Problems in Binder Design: A Minibinder Against an HEPN Domain-Containing Protein

The target is an HEPN domain-containing protein from Chloroflexota, and the binder is a 79-residue minibinder.

Target sequence: MDPHRQPPQPAPRDTVAAKADQGGVIAMNQPPANQNNNPSDGHNEFFDPVAIEEYRSRSREFLTRGLAFLTEGDLYQASEKGWGAAAWMAKAVATAQGWEYSRHDQFSVVLNNASLTLGDDRLRGLRGIANDLHGNYYKREFLLNADIIGRDLNSVAELLDILEPLTGPAV
Starting binder sequence: MSEEMKKALEILEIAVVIFEKGVATEEDYSLVNNAFDILKKNSPEVKEELEEYEKDPALEHEEVGKIIEKIIEKLRAMQ

Computed backbone of the complex, before any changes:
């Protein structure tokens, strides 16, 4: 089955190795069905366990690398890898649920859908933390704080754990 | 080149500098996404670059800038 939402194969990136993992949570709330056509039409076009496994693995590797960068004192990279970890898990969730995620500004929409699906309000604050890690790219180095970034990376780890059950097949 | 595509190219020529410097904001992403929507509808020549952008949600700003640069080069070659 070849879903239209192919696994990302980006231009040069930090080295990332894929690892398998899975989870599945069914929620009665409908995510943003008013977006593009909701392709939950009974096909397995959106459930691609190989791609989803790859995205989960990239997410976890990004977090591991972010923590390593933090230890090395590279605060920009630590922060960007924390963001990337969240983004890759959101991609895994969107792929598993059949949600649109082809634009970089859709991260927050995906996380809002996940929050509604799980009934878990913690995702609102964790989304903000992930966005703050992404926003550090604009800041001068003296405005970056290793303690704050470290706590934010721990929050991303929690975010990944909350999201991962949604990476199972959508009903 | 249509008027819409000329506007998209102008946006991307400004944006590429911003993304390559790593200082893109949410508004800059919005402008780029709008330009890419125009190109997706009108320019099959840059389909691969648009797919490259769409596939990876964790692209760093400089990586987005390199994608934009490839698109600009192709669009300029069409003139």
């Amino acid at each position: 089955m070849d879903p239209h939402r192919q696994p990302p194969q980006p231009a040069p990136r930090d080295t990332v190795a894929a690892k398998a993992d899975q989870g599945g949570v069914i929620a009665m709330n409908q995510p943003p069905a008013n977006q593009n056509n909701n392709p939950s039409d009974g096909h397995n076009e959106f459930f691609d366990p190989v791609a989803i496994e790859e995205y989960r693995s990239r997410s976890r590797e990004f977090l591991t690398r972010g923590l390593a960068f933090l230890t090395e004192g590279d605060l920009y990279q630590a922060s960007e890898k924390g963001w990337g970890a969240a983004a890759w898990m959101a991609k895994a969730v969107a792929t598993a649920q059949g949600w649109e995620y082809s634009r970089h500004d859709q991260f927050s929409v995906v996380l809002n859908n996940a929050s509604l699906t799980l009934g878990d309000d913690r995702l609102r604050g964790l989304r903000g933390i992930a966005n703050d890690l992404h926003g550090n790219y604009y800041k001068r180095e003296f405005l970056l704080n290793a303690d704050i970034i470290g706590r934010d990376l721990n929050s991303v780890a929690e975010l990944l754990d909350i999201l991962e059950p949604l990476t199972g097949p959508a009903v | 080149m249509s008027e819409e595509m000329k506007k998209a190219l102008e946006i991307l020529e400004i944006a590429v500098v911003i993304f390559e410097k790593g200082v893109a904001t949410e508004e800059d992403y919005s402008l780029v996404n709008n330009a890419f929507d125009i190109l997706k509808k009108n320019s099959p020549e840059v389909k691969e670059e648009l797919e490259e952008y769409e596939k990876d949600p964790a692209l760093e700003h400089e990586e987005v800038g390199k994608i934009i640069e490839k698109i600009i080069e192709k669009l300029r070659a069409m003139q």

All structures and outcomes here come from computation; none is a laboratory measurement of binding.

1. Is the E60Y/E63K mutant predicted to strengthen or weaken binding to the target? The first swap sits in the loop before helix 4, the second in helix 4 itself.
Result: Predicted to weaken it, so the starting design remains the running best. There, binder E60 forms a salt bridge with target K81, while E63 has no steady contact. The model finds no dependable placement for the mutant, so its new contacts can't be read. One plausible reason is charge: tyrosine is neutral and cannot replace glutamate's salt bridge to a lysine.

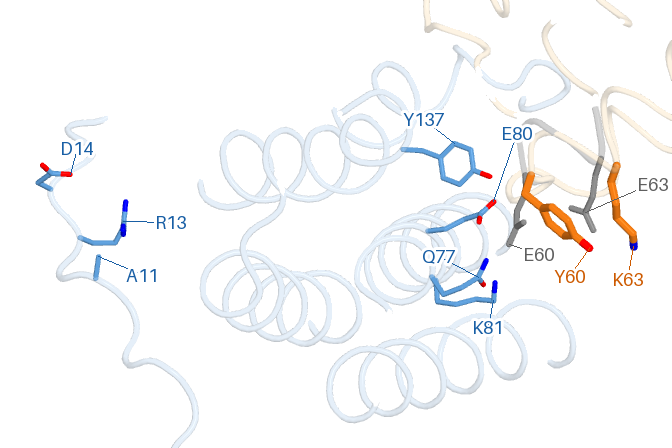
Close-up of E60Y/E63K, with the old side chains in gray, the new ones in orange, and target residues including E80, K81 and Y137 in blue. Throughout, dashed lines are the polar contacts of just the one model drawn; the description keeps to bonds found in a majority of the models.

2. Tell me whether the E54S/D56P mutant gains or loses affinity for the target. E54 is in helix 3, and D56 is in the loop that follows.
Result: It is predicted to lose affinity, and the starting design stays the running best. In that design, E54 rests on target S102 and its backbone hydrogen-bonds to target K91. D56 lies against target W88, with a backbone hydrogen bond to target H104. The mutant's placement is too uncertain to show what replaces these. Proline restricts the backbone, and D56 uses its backbone to hold H104, so strain there may contribute.

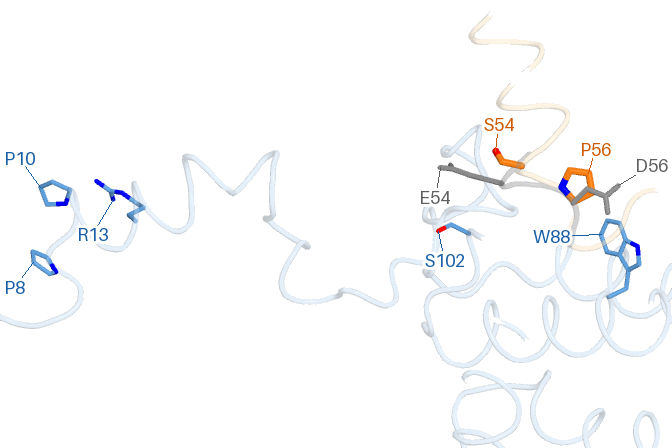
Close-up of E54S/D56P, with target residues including R13, W88 and S102.

3. What does A24D/Y53F do to binding? A24 is in a loop near target Y138, and Y53 is in helix 3.
Result: Nothing notable; predicted binding holds about steady, and the mutant is not carried forward. A24 has only a glancing contact with Y138, and D24 has no steady one. Y53 starts with its ring against target H104 and a backbone hydrogen bond to the same residue; F53 makes only light contact there. The binder also settles a little differently. These losses would suggest a decline, so the contacts don't explain the even result.

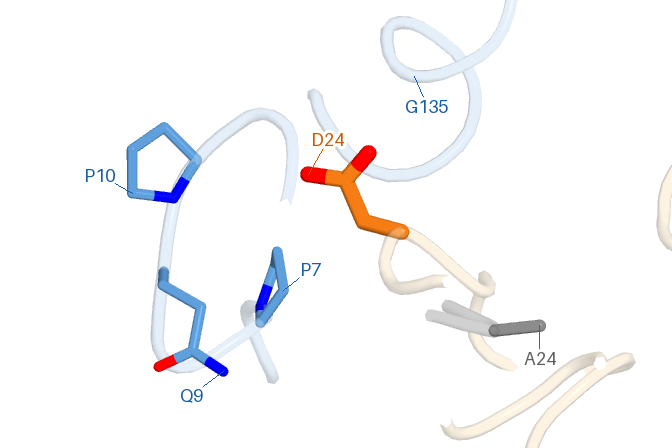
Close-up of A24D, with the old binder laid onto the mutant's pose and target residues including P10 and G135.

4. Should I expect K55E/E62Q to boost binding? K55 is at the end of helix 3, near target W88 and K91, and E62 is in helix 4.
Result: Yes, a large boost is predicted, and this mutant becomes the running best. K55 only grazes W88 and K91, whereas E55 forms a backbone hydrogen bond to K91. E62 has no steady contact, whereas Q62 hydrogen-bonds to target Y76 and Y138. The pose shifts too, and E60 trades its salt bridge with K81 for a hydrogen bond to Y76. Replacing a lysine beside a target lysine with an acid probably helps, though the two swaps can't be separated.

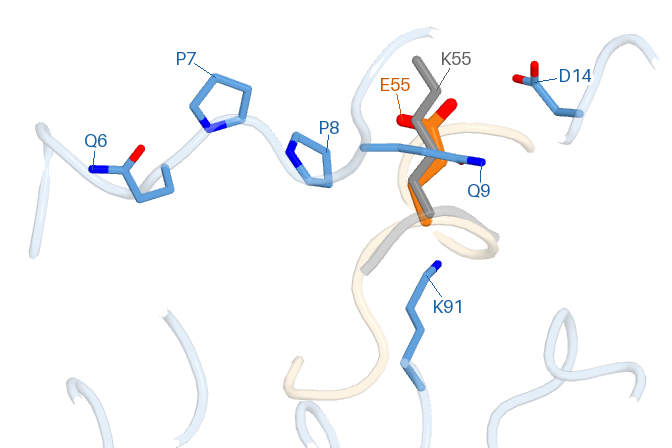
Close-up of K55E, with target residues including D14 and K91.

5. What would you expect if E26P/Y29N were applied to the binder and then tested against the target? Both positions are in helix 2.
Result: Expect weaker binding, by prediction; the running best is unchanged. P26 gains a contact with target Y138, where E26 had only brushed target D105. Y29, however, lies against target H104, and N29 gives that up for a faint touch on Y138. The binder shifts, and the backbone hydrogen bond from L59 to target H134 disappears. Losing the aromatic ring beside H104 is a likely cause, but proline in a helix can't be ruled out.

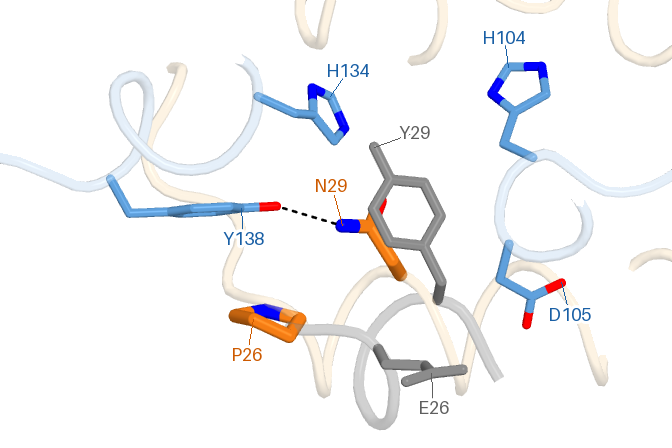
Close-up of E26P/Y29N, with target residues H104, D105, H134 and Y138.

6. Relative to the running best, would P57A/E60Q be expected to raise or lower binding to the target? Both residues are in the loop between helices 3 and 4.
Result: Lower it, and by a wide margin in the prediction, so the running best stays. P57 nestles among target A87, W88, K91 and Y101; A57 keeps the first three but loses Y101. E60 hydrogen-bonds to Y76 and sits close to target E80, while Q60 keeps only the E80 contact. L59's backbone bond to H134 is lost as well. Alanine's smaller side chain may fill this site less well, though E60Q could share the blame.

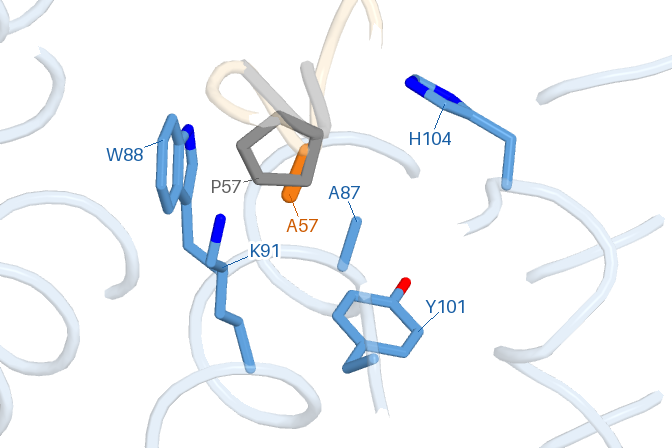
Close-up of P57A, with the old binder laid onto the mutant's pose and target residues A87, W88, K91, Y101 and H104.

7. Is the E54T/H61N mutant predicted to strengthen or weaken binding to the target? E54 is in helix 3, and H61 is at the start of helix 4.
Result: Predicted to weaken it; the running best does not change. T54 still rests on target S102, as E54 did. H61 packs against target H134, but N61 scarcely reaches it. Y29 picks up a hydrogen bond to H134, while L59's backbone bond to that residue is lost. Asparagine is smaller than histidine, which may explain the thinner contact, although E54T could also matter.

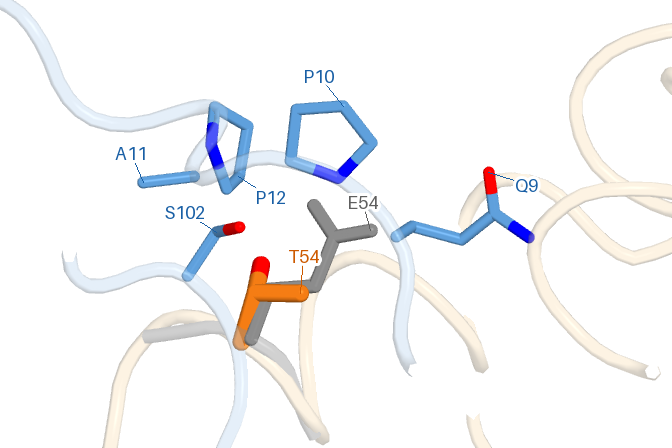
Close-up of E54T, with target residues including P10 and S102.

8. Tell me whether the S30H/E55L mutant gains or loses affinity for the target. S30 is in helix 2 near target D105, and E55 is at the end of helix 3.
Result: It is predicted to lose a great deal of affinity, and the running best is kept. S30 makes only slight contact with D105, while E55 has its backbone hydrogen bond to K91. The model cannot place this mutant reliably, so the fate of both contacts is unknown. Leucine carries no charge to complement the lysine at K91, a possible reason for the decline.

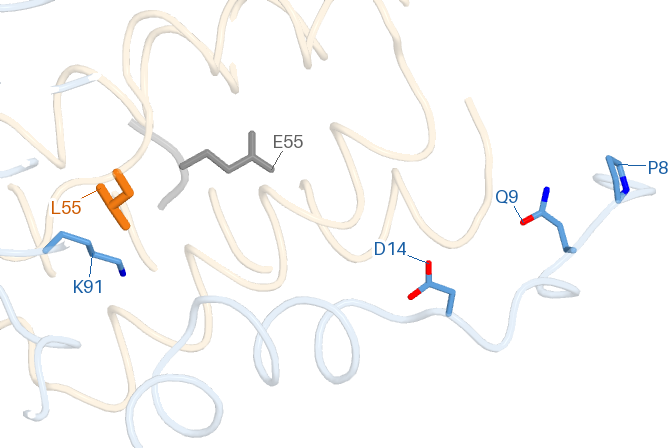
Close-up of E55L, with target residues including D14 and K91.

9. What does N33H/A58Q do to binding? N33 is in helix 2, facing target R103 and D105, and A58 is in the loop, against target F62, G84 and W88.
Result: It weakens predicted binding severely, so the mutant is set aside. H33 hydrogen-bonds to R103 but no longer to D105. Q58 still touches F62, G84 and W88. Around them the pose shifts: L59 loses its backbone bond to H134, and E60 loses its bond to Y76. Placing a larger, polar side chain where alanine meets two aromatic residues may be costly, but the pairing leaves that open.

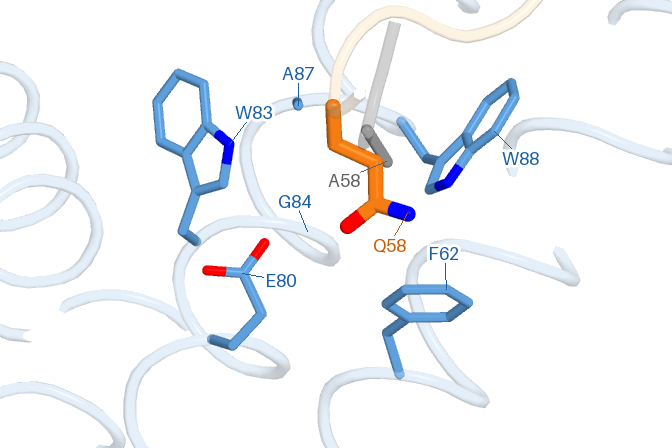
Close-up of A58Q, with target residues including F62, G84 and W88.

10. Should I expect E60Y/E63G to boost binding? These are the loop and helix 4 positions of the first problem, now changed in the running best.
Result: No, expect a steep decline by prediction; the running best stands. In it, E60 hydrogen-bonds to Y76 and lies against E80, and E63 forms a salt bridge with target R5. The mutant has no trustworthy placement, so its contacts stay unknown. Glycine has no side chain with which to keep the salt bridge to R5, a plausible part of the loss, with E60Y as the other candidate.

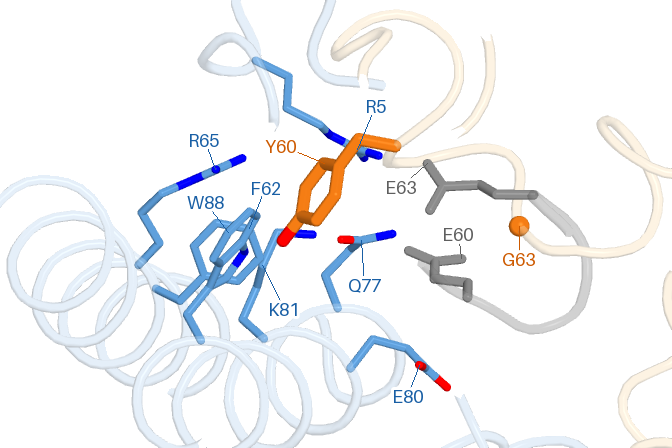
Close-up of E60Y/E63G, with the mutant laid onto the earlier design's pose and target residues including R5, E80 and K81.

11. What would you expect if V23I/N33D were applied to the binder and then tested against the target? V23 is in a loop by Y138, and N33 is in helix 2.
Result: Expect stronger binding, by prediction; this mutant becomes the running best. I23 still only grazes Y138, adding a light touch on target K139. D33 stays against R103 and forms hydrogen bonds to the backbone of H104 and D105. Nearby, S30 now bonds to D105 and N34 to R103. An acid suits the positive charge of R103, a likely benefit even with D105 close by, though V23I is not tested apart.

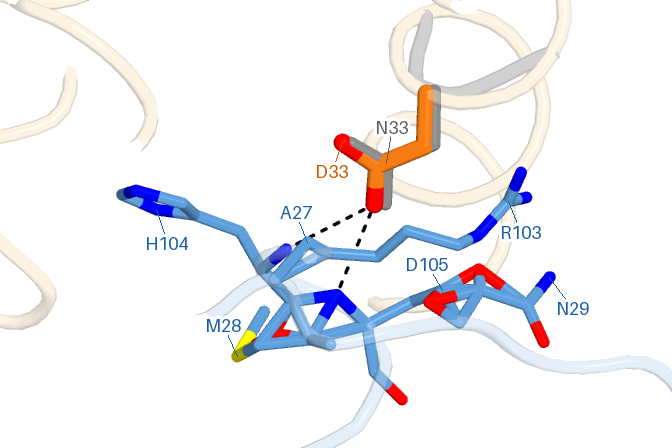
Close-up of N33D, with the old binder laid onto the mutant's pose and target residues including R103, H104 and D105.

12. Relative to the running best, would Y29L/P57F be expected to raise or lower binding to the target? Y29 is in helix 2, and P57 is in the loop after helix 3.
Result: Lower it, with a large predicted drop, so the running best is retained. L29 keeps the contact with H104 but loses the one with H134. F57 leaves A87, W88, K91 and Y101 altogether and lies against H104 instead. The pose shifts, and E55 loses its backbone bond to K91. Phenylalanine may simply be too large for the site proline occupies, though Y29L may add to the damage.

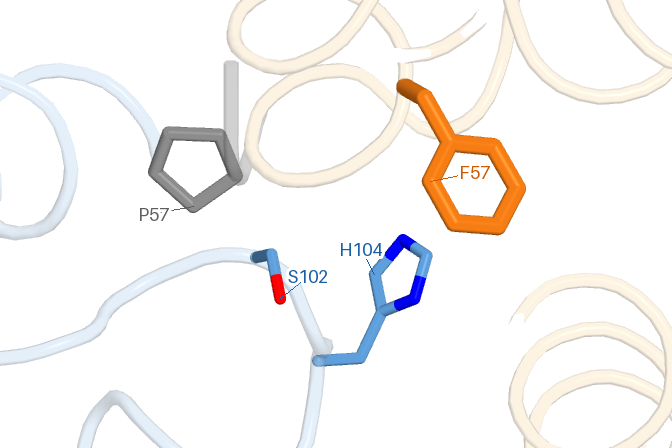
Close-up of P57F, with the old binder laid onto the mutant's pose and target residues S102 and H104.

13. Is the S30T/E60S mutant predicted to strengthen or weaken binding to the target? S30 is in helix 2 beside D105, and E60 is in the loop near Y76 and E80.
Result: Predicted to strengthen it, and the mutant becomes the running best. T30 keeps both the hydrogen bond and the packing that S30 had with D105. S60 gives up E60's hydrogen bond to Y76 and only skims Y76, E80 and H134. On contacts alone this looks like a loss. A possible explanation is that serine removes a negative charge from beside the acidic E80, but S30T may be responsible instead.

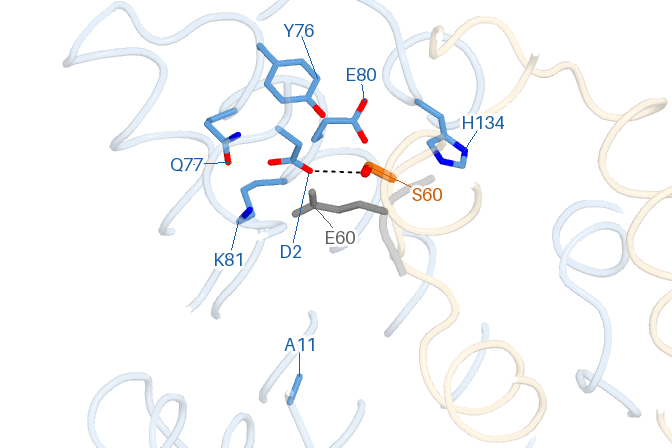
Close-up of E60S, with target residues including Y76, E80 and H134.

14. Tell me whether the T30D/E55P mutant gains or loses affinity for the target. T30 is in helix 2, and E55 ends helix 3.
Result: It is predicted to lose affinity heavily, and the running best remains. T30 hydrogen-bonds to D105, whereas D30 merely places a second negative charge near it. E55's backbone bond to K91 also goes, leaving P55 with faint touches on target A20, W88 and K91. The pose shifts, and Y29 loses H134. Repulsion between D30 and D105 is a reasonable suspect, but E55P may be just as harmful.

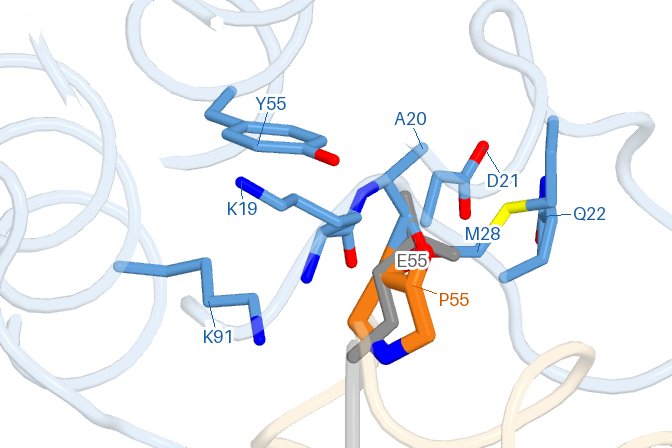
Close-up of E55P, with the old binder laid onto the mutant's pose and target residues including A20 and K91.

15. What does G22S/Y53L do to binding? G22 is in a loop near target G135 and Y138, and Y53 is in helix 3 against H104.
Result: It weakens predicted binding greatly, so it is not carried forward. S22 makes a firmer contact with Y138 than G22 did. L53 keeps both the backbone hydrogen bond and the packing on H104. Elsewhere, D56 loses its backbone bond to H104, and L59 no longer packs there. Leucine lacks an aromatic ring, which Y53F had kept without a predicted penalty; that may matter, though G22S is also present.

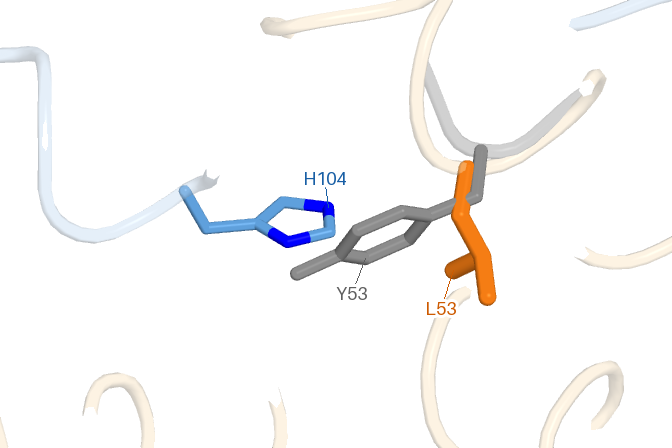
Close-up of Y53L, with target residue H104.

16. Should I expect L59R/Q62H to boost binding? L59 is in the loop, near H104 and H134, and Q62 is in helix 4, near Y76.
Result: No, expect a sharp decline by prediction; the running best is unchanged. L59 packs on H104 and has a backbone hydrogen bond to H134, but R59 has no steady target contact. Q62's hydrogen bond to Y76 also vanishes, and H62 finds nothing to replace it. Exchanging a greasy side chain for a charged one probably disfavors the packing at H104, while the part played by Q62H remains unresolved.

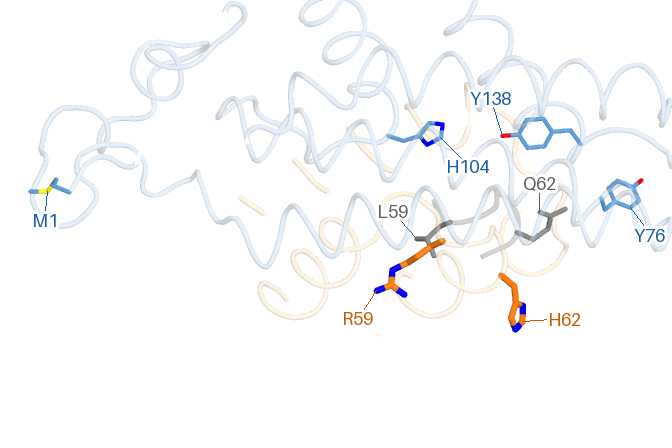
Close-up of L59R/Q62H, with target residues including Y76, H104 and Y138.

17. What would you expect if N34W/H61N were applied to the binder and then tested against the target? N34 is in helix 2 by R103, and H61 is in helix 4 by H134.
Result: Expect much weaker binding, by prediction, with the running best kept. N34 hydrogen-bonds to R103; W34 just brushes it. H61 both hydrogen-bonds to and packs on H134, and N61 is again left with a marginal contact. Y29 gains a bond to H134, but L59's backbone bond is lost. As before, asparagine's smaller size may thin the contact, and the bulky tryptophan is an equally open suspect.

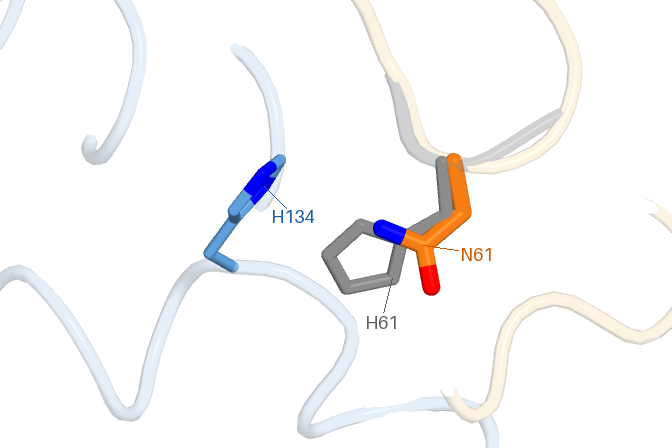
Close-up of H61N, with the old binder laid onto the mutant's pose and target residue H134.

18. Relative to the running best, would D37Q/E54Y be expected to raise or lower binding to the target? D37 is in helix 2, and E54 is in helix 3.
Result: Lower it, by a large predicted margin; the running best holds. D37 forms a salt bridge with R103, but Q37 makes only slight contact. Y54 touches S102 and R103 lightly, where E54 had packed on S102. The pose shifts, E55 loses its backbone bond to K91, and P57 loses K91 and Y101. Glutamine is neutral, so it cannot keep the salt bridge, a likely factor alongside the unseparated effect of E54Y.

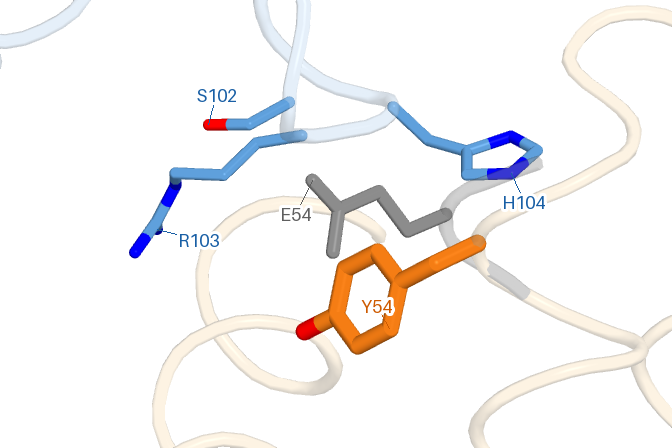
Close-up of E54Y, with target residues S102, R103 and H104.

The overall best is the S30T/E60S mutant from problem 13, which also carries K55E/E62Q and V23I/N33D. It is predicted to bind far better than the starting design.

Final binder sequence: MSEEMKKALEILEIAVVIFEKGIATEEDYTLVDNAFDILKKNSPEVKEELEEYEEDPALSHQEVGKIIEKIIEKLRAMQ

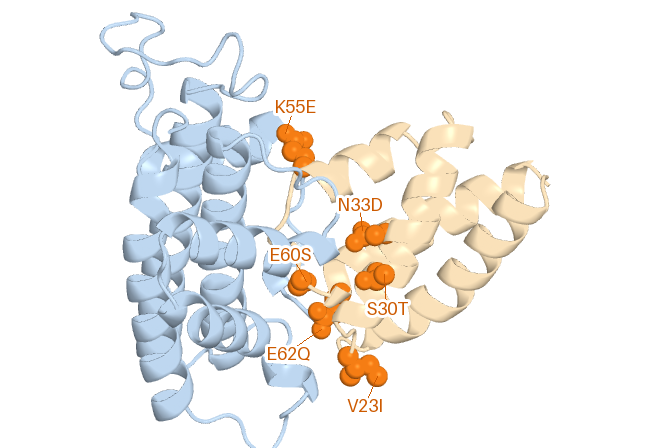
The whole final complex, with the target in pale blue, the binder in pale orange, and the side chains that differ from the start as orange spheres.

What does this target want from a binder? The edits came in pairs, so these lessons are what the predictions favor, not proven single effects.

Around R103 and D105, helix 2 is favored with acids at 33 and 37, asparagine at 34, and a small hydroxyl side chain at 30. Avoid an acid at 30, where D105 is close.

Around H104 and H134, the predictions favor tyrosine at 29, an aromatic ring at 53, leucine at 59 and histidine at 61. Phenylalanine is tolerated at 53, but leucine appears in a losing pair. Asparagine at 61 appears in two.

Around W88 and K91, keep proline at 57, since both a smaller and a larger replacement appear in losing pairs. Keep alanine at 58 and glutamate at 55; lysine, leucine and proline all look poorer at 55. Glutamate at 54 is also the safer choice, because serine, threonine and tyrosine each feature in a decline.

Near Y76 and E80, glutamine at 62 and serine at 60 belong to the best design. The serine is a reminder that fewer visible contacts need not mean weaker predicted binding.